The target is an HTH hxlR-type domain-containing protein, a member of a family of helix-turn-helix DNA-binding proteins. The site in question is mostly helical, with a few loop residues, and the design set against it is a two-helix minibinder of 65 residues.

Target sequence: MTIACTTGQHSDHDVYAAQCPCRAMLDLLANKWSALAIGALEEGPLRFGELQRCLQGVSPKVLTQTLRRLETFGFLDRTVIPAVPLHVEYSLTELGRSAAVPLGQLRSWVEENVDRSAAVQPCAGD

Starting binder: SIEDIRKEFEKSIEELKKIFNELADELEEMGDKKNAERIKSIGKSFVDFMRKFQDYYIRRLKENQ

Backbone model:
């Protein structure tokens, strides 16, 4: 819902649909909990409680909202597993895995350069 | 329209490419070739992801029309 939302429909009142889907997506990925959830799911599917334990400090309400937004943008799937008992798993889609790549590279690059900067002795004379 | 959205994505992708290339050029001027290559690689991964997201988003719009 973008051009119809932007130019002709009620979407003139919907800021997210009327603006830039690229910006909305980048805002989502810049969110702390979104980035952490994607990172936690890189190794495989997790249940809600497992995600909550990985993302220490997140409330159930915030985690639910985060996972819903990630699912809406196509970054993860929510799957009902037909086991006994039934349970729900969250897993990265192919798109979600592709998002995880640059996010992980940026994190690693920042960590290496902060560590290098912090580990390098101060210049004597600046 | 879908064409307008494609143009928006391409514009954003080109701007992102420019940002990463300029960062890499600055690092190379400082003599830090290793980090210049790292920044170029990160930029490439971002562009690849954004093109995949563009494709996903356009498909979703078409399915809902």
């Amino acid at each position: 819902m973008t051009i119809a939302c932007t130019t002709g429909q009620h979407s003139d009142h919907d800021v997210y649909a009327a603006q830039c889907p690229c910006r909305a997506m980048l805002d989502l990925l810049a969110n702390k909990w979104s980035a952490l959830a994607i990172g936690a799911l890189e190794e495989g599917p997790l249940r809600f409680g497992e995600l909550q334990r990985c993302l220490q400090g997140v409330s159930p309400k915030v985690l639910t909202q985060t996972l819903r937004r990630l699912e809406t943008f196509g970054f993860l799937d929510r799957t009902v597993i037909p086991a006994v008992p039934l349970h729900v798993e969250y897993s990265l889609t192919e798109l979600g895995r592709s998002a995880a790549v640059p996010l992980g590279q940026l994190r690693s690059w920042v960590e290496e350069n902060v560590d290098r900067s912090a580990a390098v002795q101060p210049c004597a004379g600046d | 329209s879908i064409e307008d959205i494609r143009k928006e994505f391409e514009k954003s992708i080109e701007e992102l490419k420019k940002i990463f290339n300029e960062l890499a050029d600055e690092l190379e001027e400082m003599g830090d070739k290793k980090n210049a290559e790292r920044i170029k690689s990160i930029g490439k991964s971002f562009v690849d992801f954004m093109r995949k997201f563009q494709d996903y988003y356009i498909r979703r719009l078409k399915e809902n029309q």

Every structure and outcome here is computed rather than measured. Each trial makes substitutions in the reference, meaning the best design so far, which at first is the starting binder.

Trial 1 puts leucine in place of Phe49 and tyrosine in place of Phe53, and the binder is predicted to bind about as well as before. Both sit on its second helix. The smaller leucine keeps the target's Met25, Ser98 and Ala99 but loses Leu29, Phe75 and Leu95, while tyrosine trades Phe75 for Pro21. New contacts, including binder Met50 against target Cys22, may compensate.

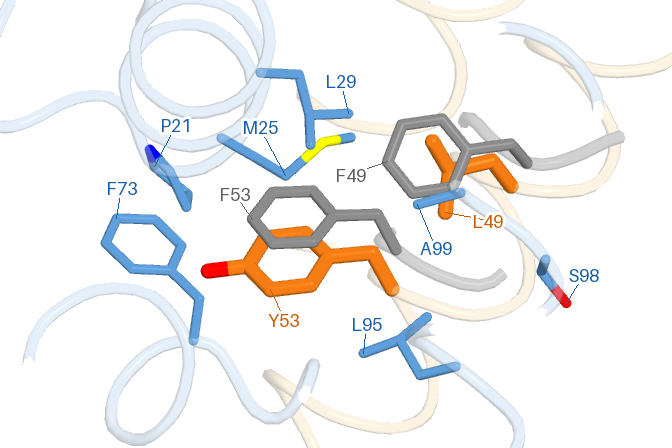
Leucine in place of Phe49 and tyrosine in place of Phe53, with old side chains gray, new ones orange, and target residues such as Met25 and Leu95 blue. These views use one predicted model apiece and draw its polar contacts as dashes; the description keeps to bonds found in a majority of the models.

In trial 2, isoleucine in place of Ser45 and glutamine in place of Phe49 are expected to make binding far weaker. No reliable bound arrangement emerges. Isoleucine cannot reproduce serine's hydrogen bond to target Gln105, and glutamine brings a polar amide to a greasy patch, so either could be responsible.

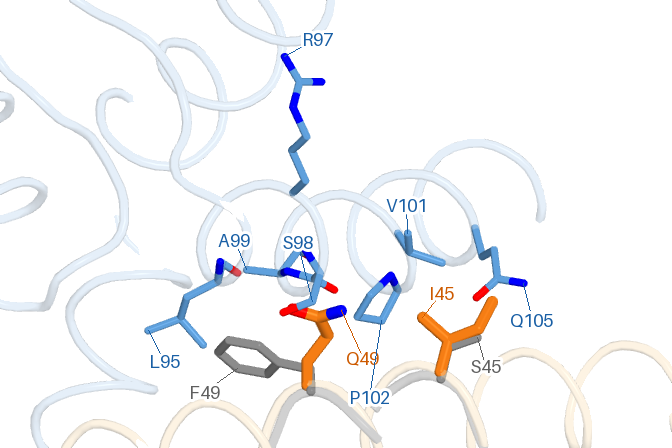
Glutamine in place of Phe49 and isoleucine in place of Ser45, overlaid on the reference pose near target Leu95, Pro102 and Gln105.

Trial 3 has aspartate in place of Glu8 and leucine in place of Phe49, and the computed verdict is inconsequential. Binder position 8, on the first helix, only grazes the target with either acid. Leucine again covers less of the hydrophobic patch, apparently still enough.

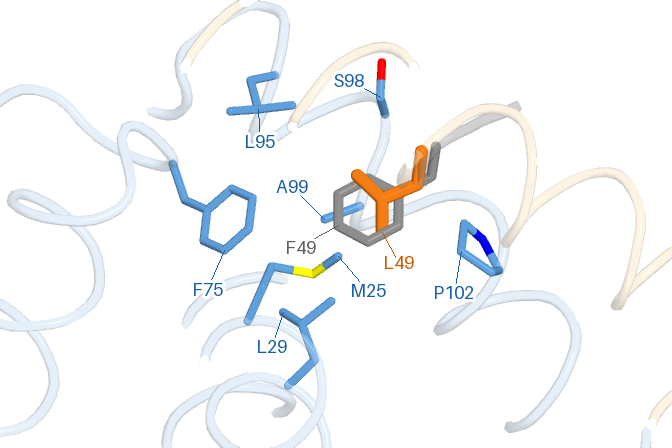
Leucine in place of Phe49, with target Met25, Ser98 and Ala99.

Trial 4 combines valine in place of Arg38, threonine in place of Ser41, isoleucine in place of Phe46 and histidine in place of Arg60, and predicted affinity goes down. Valine forfeits a salt bridge to target Glu112, and isoleucine keeps target Pro102 but loses Leu106. These seem likelier causes than the other two positions, which make little or no contact.

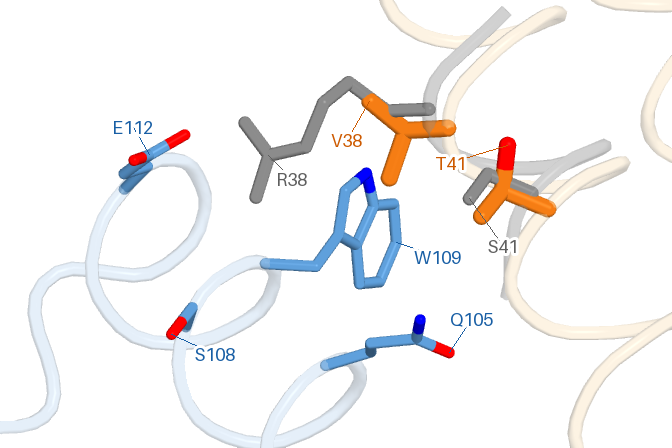
Valine in place of Arg38 and threonine in place of Ser41, with target Gln105, Trp109 and Glu112.

With serine in place of Ile42 and tyrosine in place of Arg60, trial 5 is severely impaired in modelled binding and yields no convincing complex. Binder Ile42 normally rests against target Gln105, Leu106 and Trp109, whereas Arg60 has no lasting partner. A small polar serine probably leaves that hydrophobic surface uncovered.

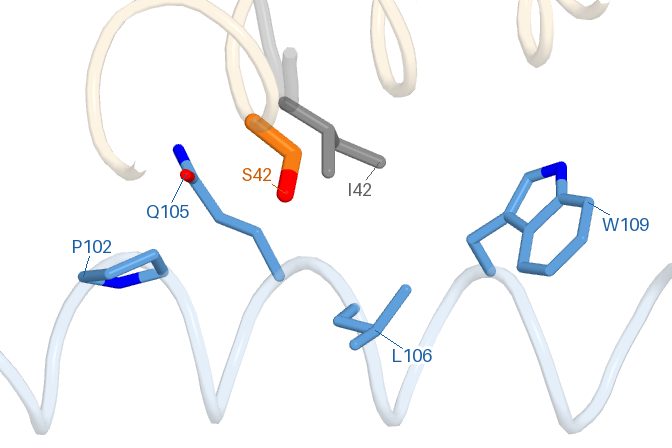
Serine in place of Ile42, with target Gln105, Leu106 and Trp109.

Trial 6 puts proline in place of Ile2 and tyrosine in place of Ile5, and the binder is predicted to bind much the same. Neither isoleucine, near the start of the first helix, holds a steady contact. Tyrosine reaches target Pro21, with no evident net benefit.

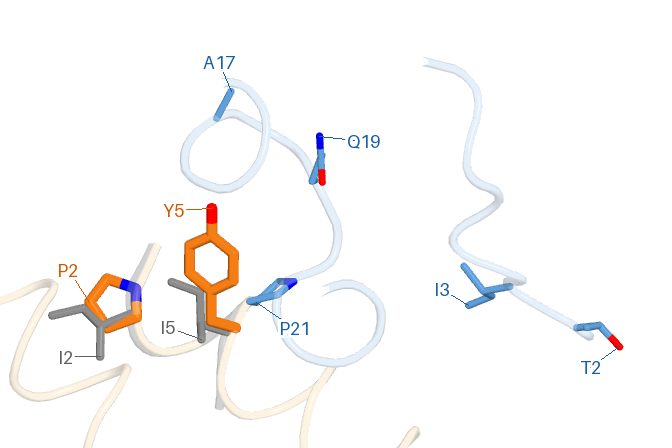
Tyrosine in place of Ile5 and proline in place of Ile2, with target Gln19 and Pro21.

In trial 7, alanine in place of Asp4 and leucine in place of Phe49 are expected to make binding neither stronger nor weaker. Binder position 4 stays clear of the target, and leucine retains target Met25, Ser98 and Ala99, again suggesting that an aromatic ring is optional here.

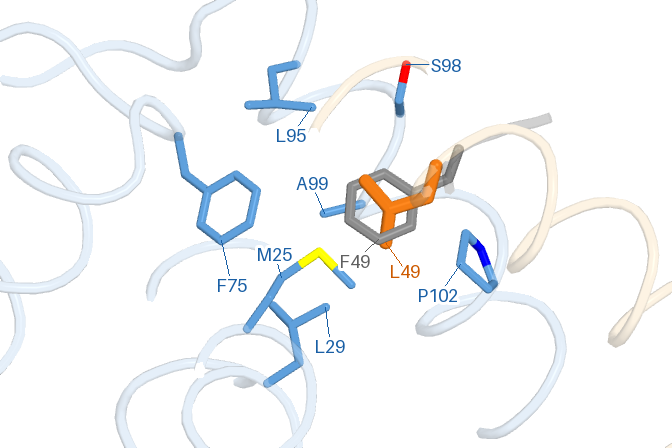
Leucine in place of Phe49, with target Met25, Leu29 and Phe75.

Trial 8 has isoleucine in place of Phe49 and tyrosine in place of Leu61, and the computed verdict is strongly detrimental. Isoleucine touches the same target residues as leucine did, plus Pro102, and tyrosine loses only a glancing contact with target Met1. The contacts do not explain the drop, though isoleucine's branching near the backbone may suit this helix poorly.

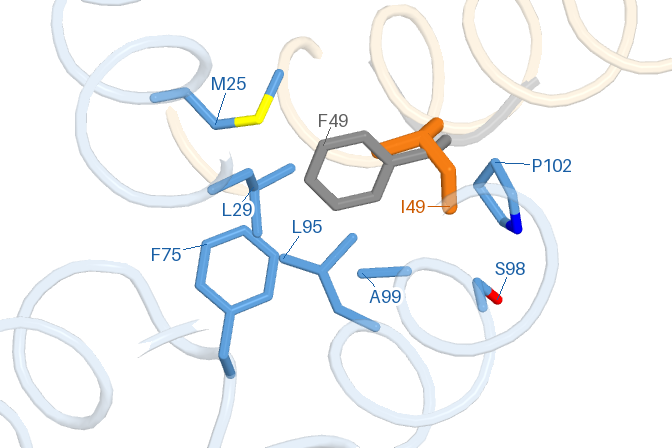
Isoleucine in place of Phe49, with target Met25, Ala99 and Pro102.

With tyrosine in place of Phe9 and glutamine in place of Leu61, predicted affinity falls in trial 9. The ring still lies against target Pro21 and Cys22, where an added hydroxyl may be awkward to bury. Binder Leu61 is also replaced in trial 8, however, so it could matter despite its faint contact.

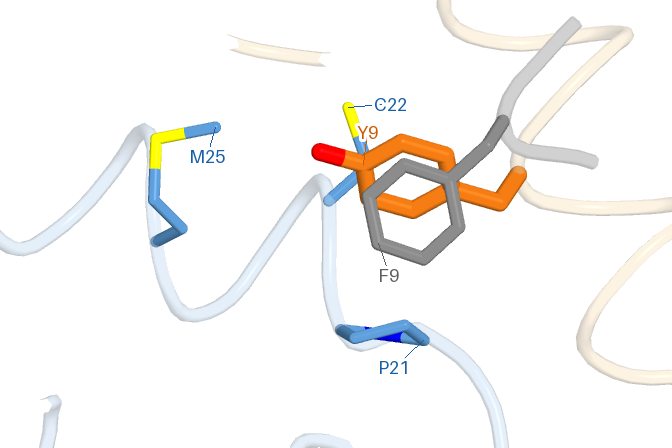
Tyrosine in place of Phe9, with target Pro21, Cys22 and Met25.

Trial 10 brings tyrosine in place of Ile5, glutamate in place of Phe9, histidine in place of Tyr56 and leucine in place of Arg60, and modelled binding is badly impaired. Glutamate hydrogen-bonds to the backbone of target Cys22 but loses Pro21, while histidine keeps target Leu95 but loses Phe73 and Gly74. Reduced aromatic packing at both spots is a plausible cause.

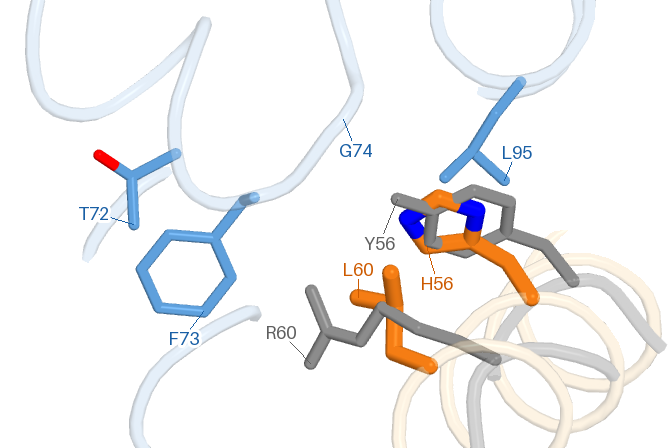
Histidine in place of Tyr56 and leucine in place of Arg60, with target Phe73, Gly74 and Leu95.

Trial 11 puts glutamate in place of Ser12 and tryptophan in place of Tyr56, and the binder is predicted to bind better. Their target partners are unchanged: Cys22 for glutamate, and Phe73, Gly74 and Leu95 for tryptophan. The larger ring may cover this patch more fully, although neither substitution is tested alone. Both carry forward into the new reference.

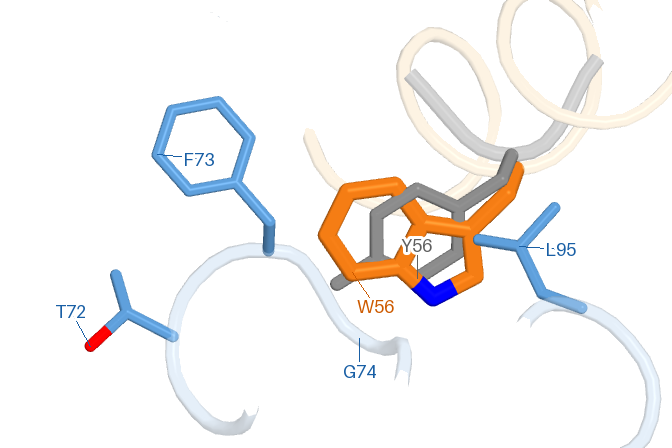
Tryptophan in place of Tyr56, with target Phe73, Gly74 and Leu95.

In trial 12, valine in place of both Ile39 and Ile42, with arginine in place of both Lys52 and Tyr57, is expected to weaken binding greatly. The binder cannot be placed with confidence. Shorter valines may loosen the packing around target Leu106 and Trp109, and losing binder Tyr57 removes a ring from target Pro21.

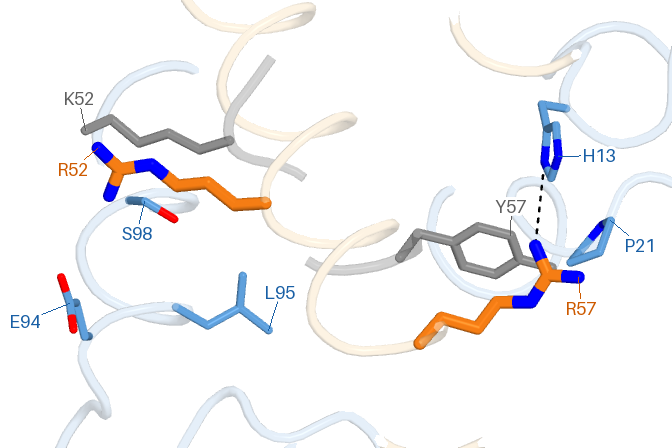
Arginine in place of Tyr57 and Lys52, with target Pro21, Leu95 and Ser98.

Trial 13 has alanine in place of Asp4, valine in place of Ile5, glycine in place of Glu12 and methionine in place of Phe53, and the computed verdict is detrimental. Methionine keeps target Met25 but gives up Phe73, Phe75 and Leu95. Glycine hardly reaches target Cys22 and may destabilize the first helix. Valine's new contact with target Pro21 is apparently too little to compensate.

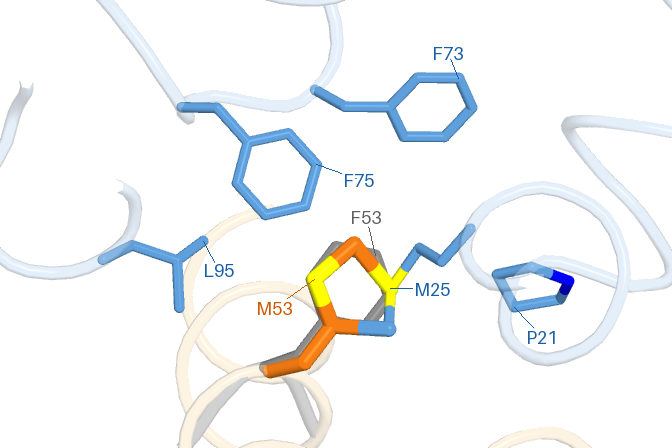
Methionine in place of Phe53, with target Met25, Phe73 and Phe75.

Trial 14 combines alanine in place of Asp4, leucine in place of Phe49, aspartate in place of Lys52 and methionine in place of Phe53, and predicted affinity goes up. Aspartate hydrogen-bonds to target Ser98, which lysine only brushed. Leucine sits on target Ser98, Ala99 and Pro102, methionine now reaches Met25, Leu26 and Phe75, and alanine merely skims Gln9. The smaller leucine may give flexible methionine room it lacks in trial 13, but no single substitution can take the credit. All four join the reference.

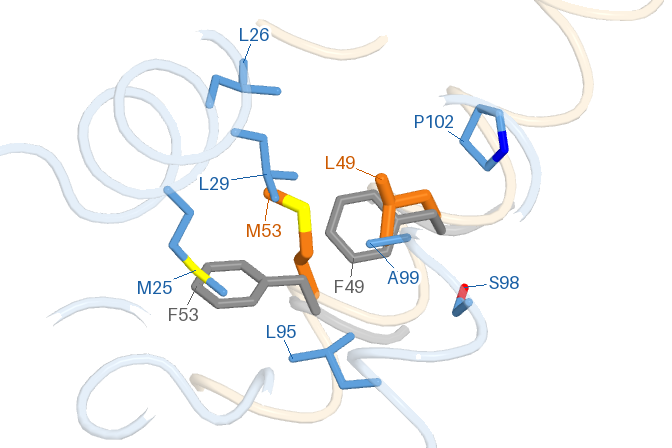
Leucine in place of Phe49 and methionine in place of Phe53, with target Met25, Leu26 and Ser98.

Trial 15 brings isoleucine in place of Phe9, arginine in place of Glu12, tyrosine in place of Trp56 and alanine in place of Arg60, and modelled binding is sharply impaired, with no dependable complex. In the reference, binder Glu12 forms a salt bridge with target Arg23, so arginine could turn attraction into repulsion. Smaller side chains against target Cys22 and Phe73 may add to the cost.

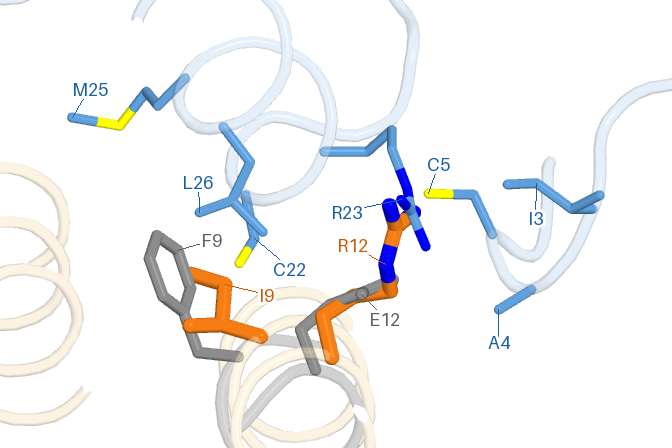
Arginine in place of Glu12 and isoleucine in place of Phe9, overlaid on the reference pose near target Cys22 and Arg23.

With valine in place of Ile5 and alanine in place of Lys7, the trial 16 binder is predicted to bind about equally well. Valine draws back from target Pro21, and binder position 7 has no stable partner either way, so both look peripheral.

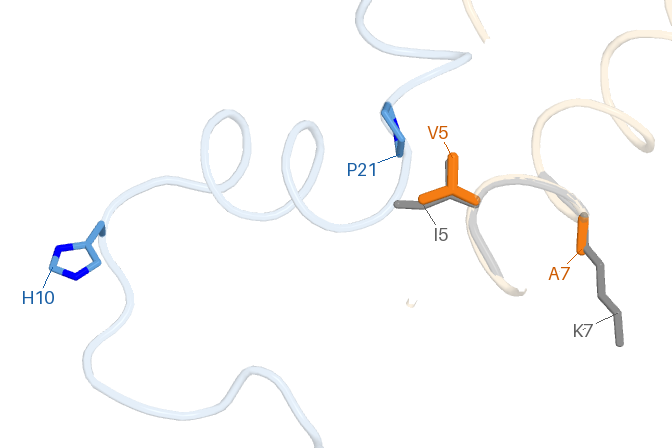
Valine in place of Ile5 and alanine in place of Lys7, with target His10 and Pro21.

In trial 17, tyrosine in place of Leu27 and arginine in place of Lys34 are expected to leave binding essentially unchanged. Both positions gain partners: tyrosine meets target Trp109, and arginine forms a salt bridge with Glu112. The contacts alone do not explain why this fails to help, and neither substitution is kept.

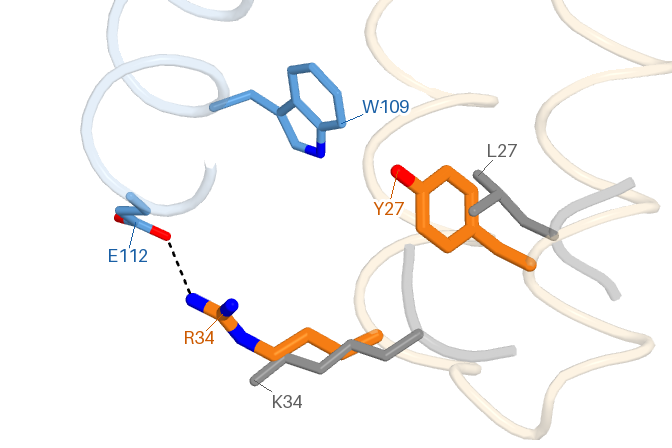
Tyrosine in place of Leu27 and arginine in place of Lys34, with target Trp109 and Glu112.

The best design overall comes from trial 14, carrying Ala4, Glu12, Leu49, Asp52, Met53 and Trp56. Its interface is confidently modelled, and it is predicted to bind better than the starting binder.

Final binder: SIEAIRKEFEKEIEELKKIFNELADELEEMGDKKNAERIKSIGKSFVDLMRDMQDWYIRRLKENQ

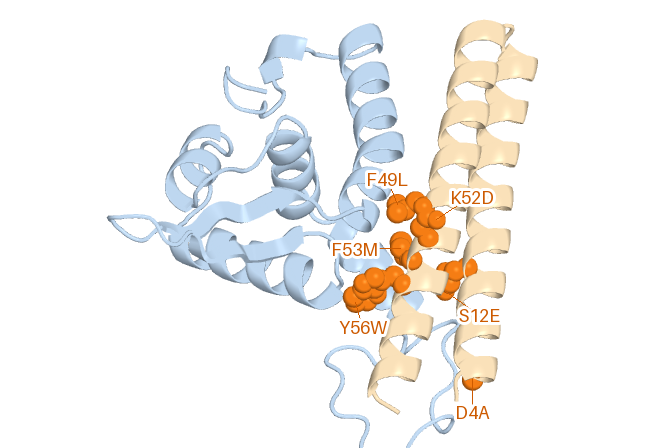
The whole final complex, with the target pale blue, the binder pale orange and side chains that differ from the start as orange spheres.

Against this target, the predictions favor a hydrophobic stripe along the binder's second helix. Its Ile39, Ile42 and Phe46 cover the target's Pro102, Leu106 and Trp109. Binder position 49 accepts phenylalanine or leucine, Met53 does well alongside Leu49 and Asp52, and a large aromatic at position 56 suits target Phe73, Gly74 and Leu95. On the first helix, Phe9 is the favored cover for target Cys22.

Around that stripe, the predictions favor matched polar pairs: binder Arg38 with target Glu112, binder Glu12 with target Arg23, binder Ser45 with target Gln105, and binder Asp52 with target Ser98. They argue against polar residues at binder positions 9, 42 and 49, isoleucine at 49, a positive charge at 12 and trimming the isoleucines at 39 and 42, although each warning rests on substitutions made in combination. Extra contacts at the edges, from binder positions 5, 27 and 34, bring no clear predicted gain.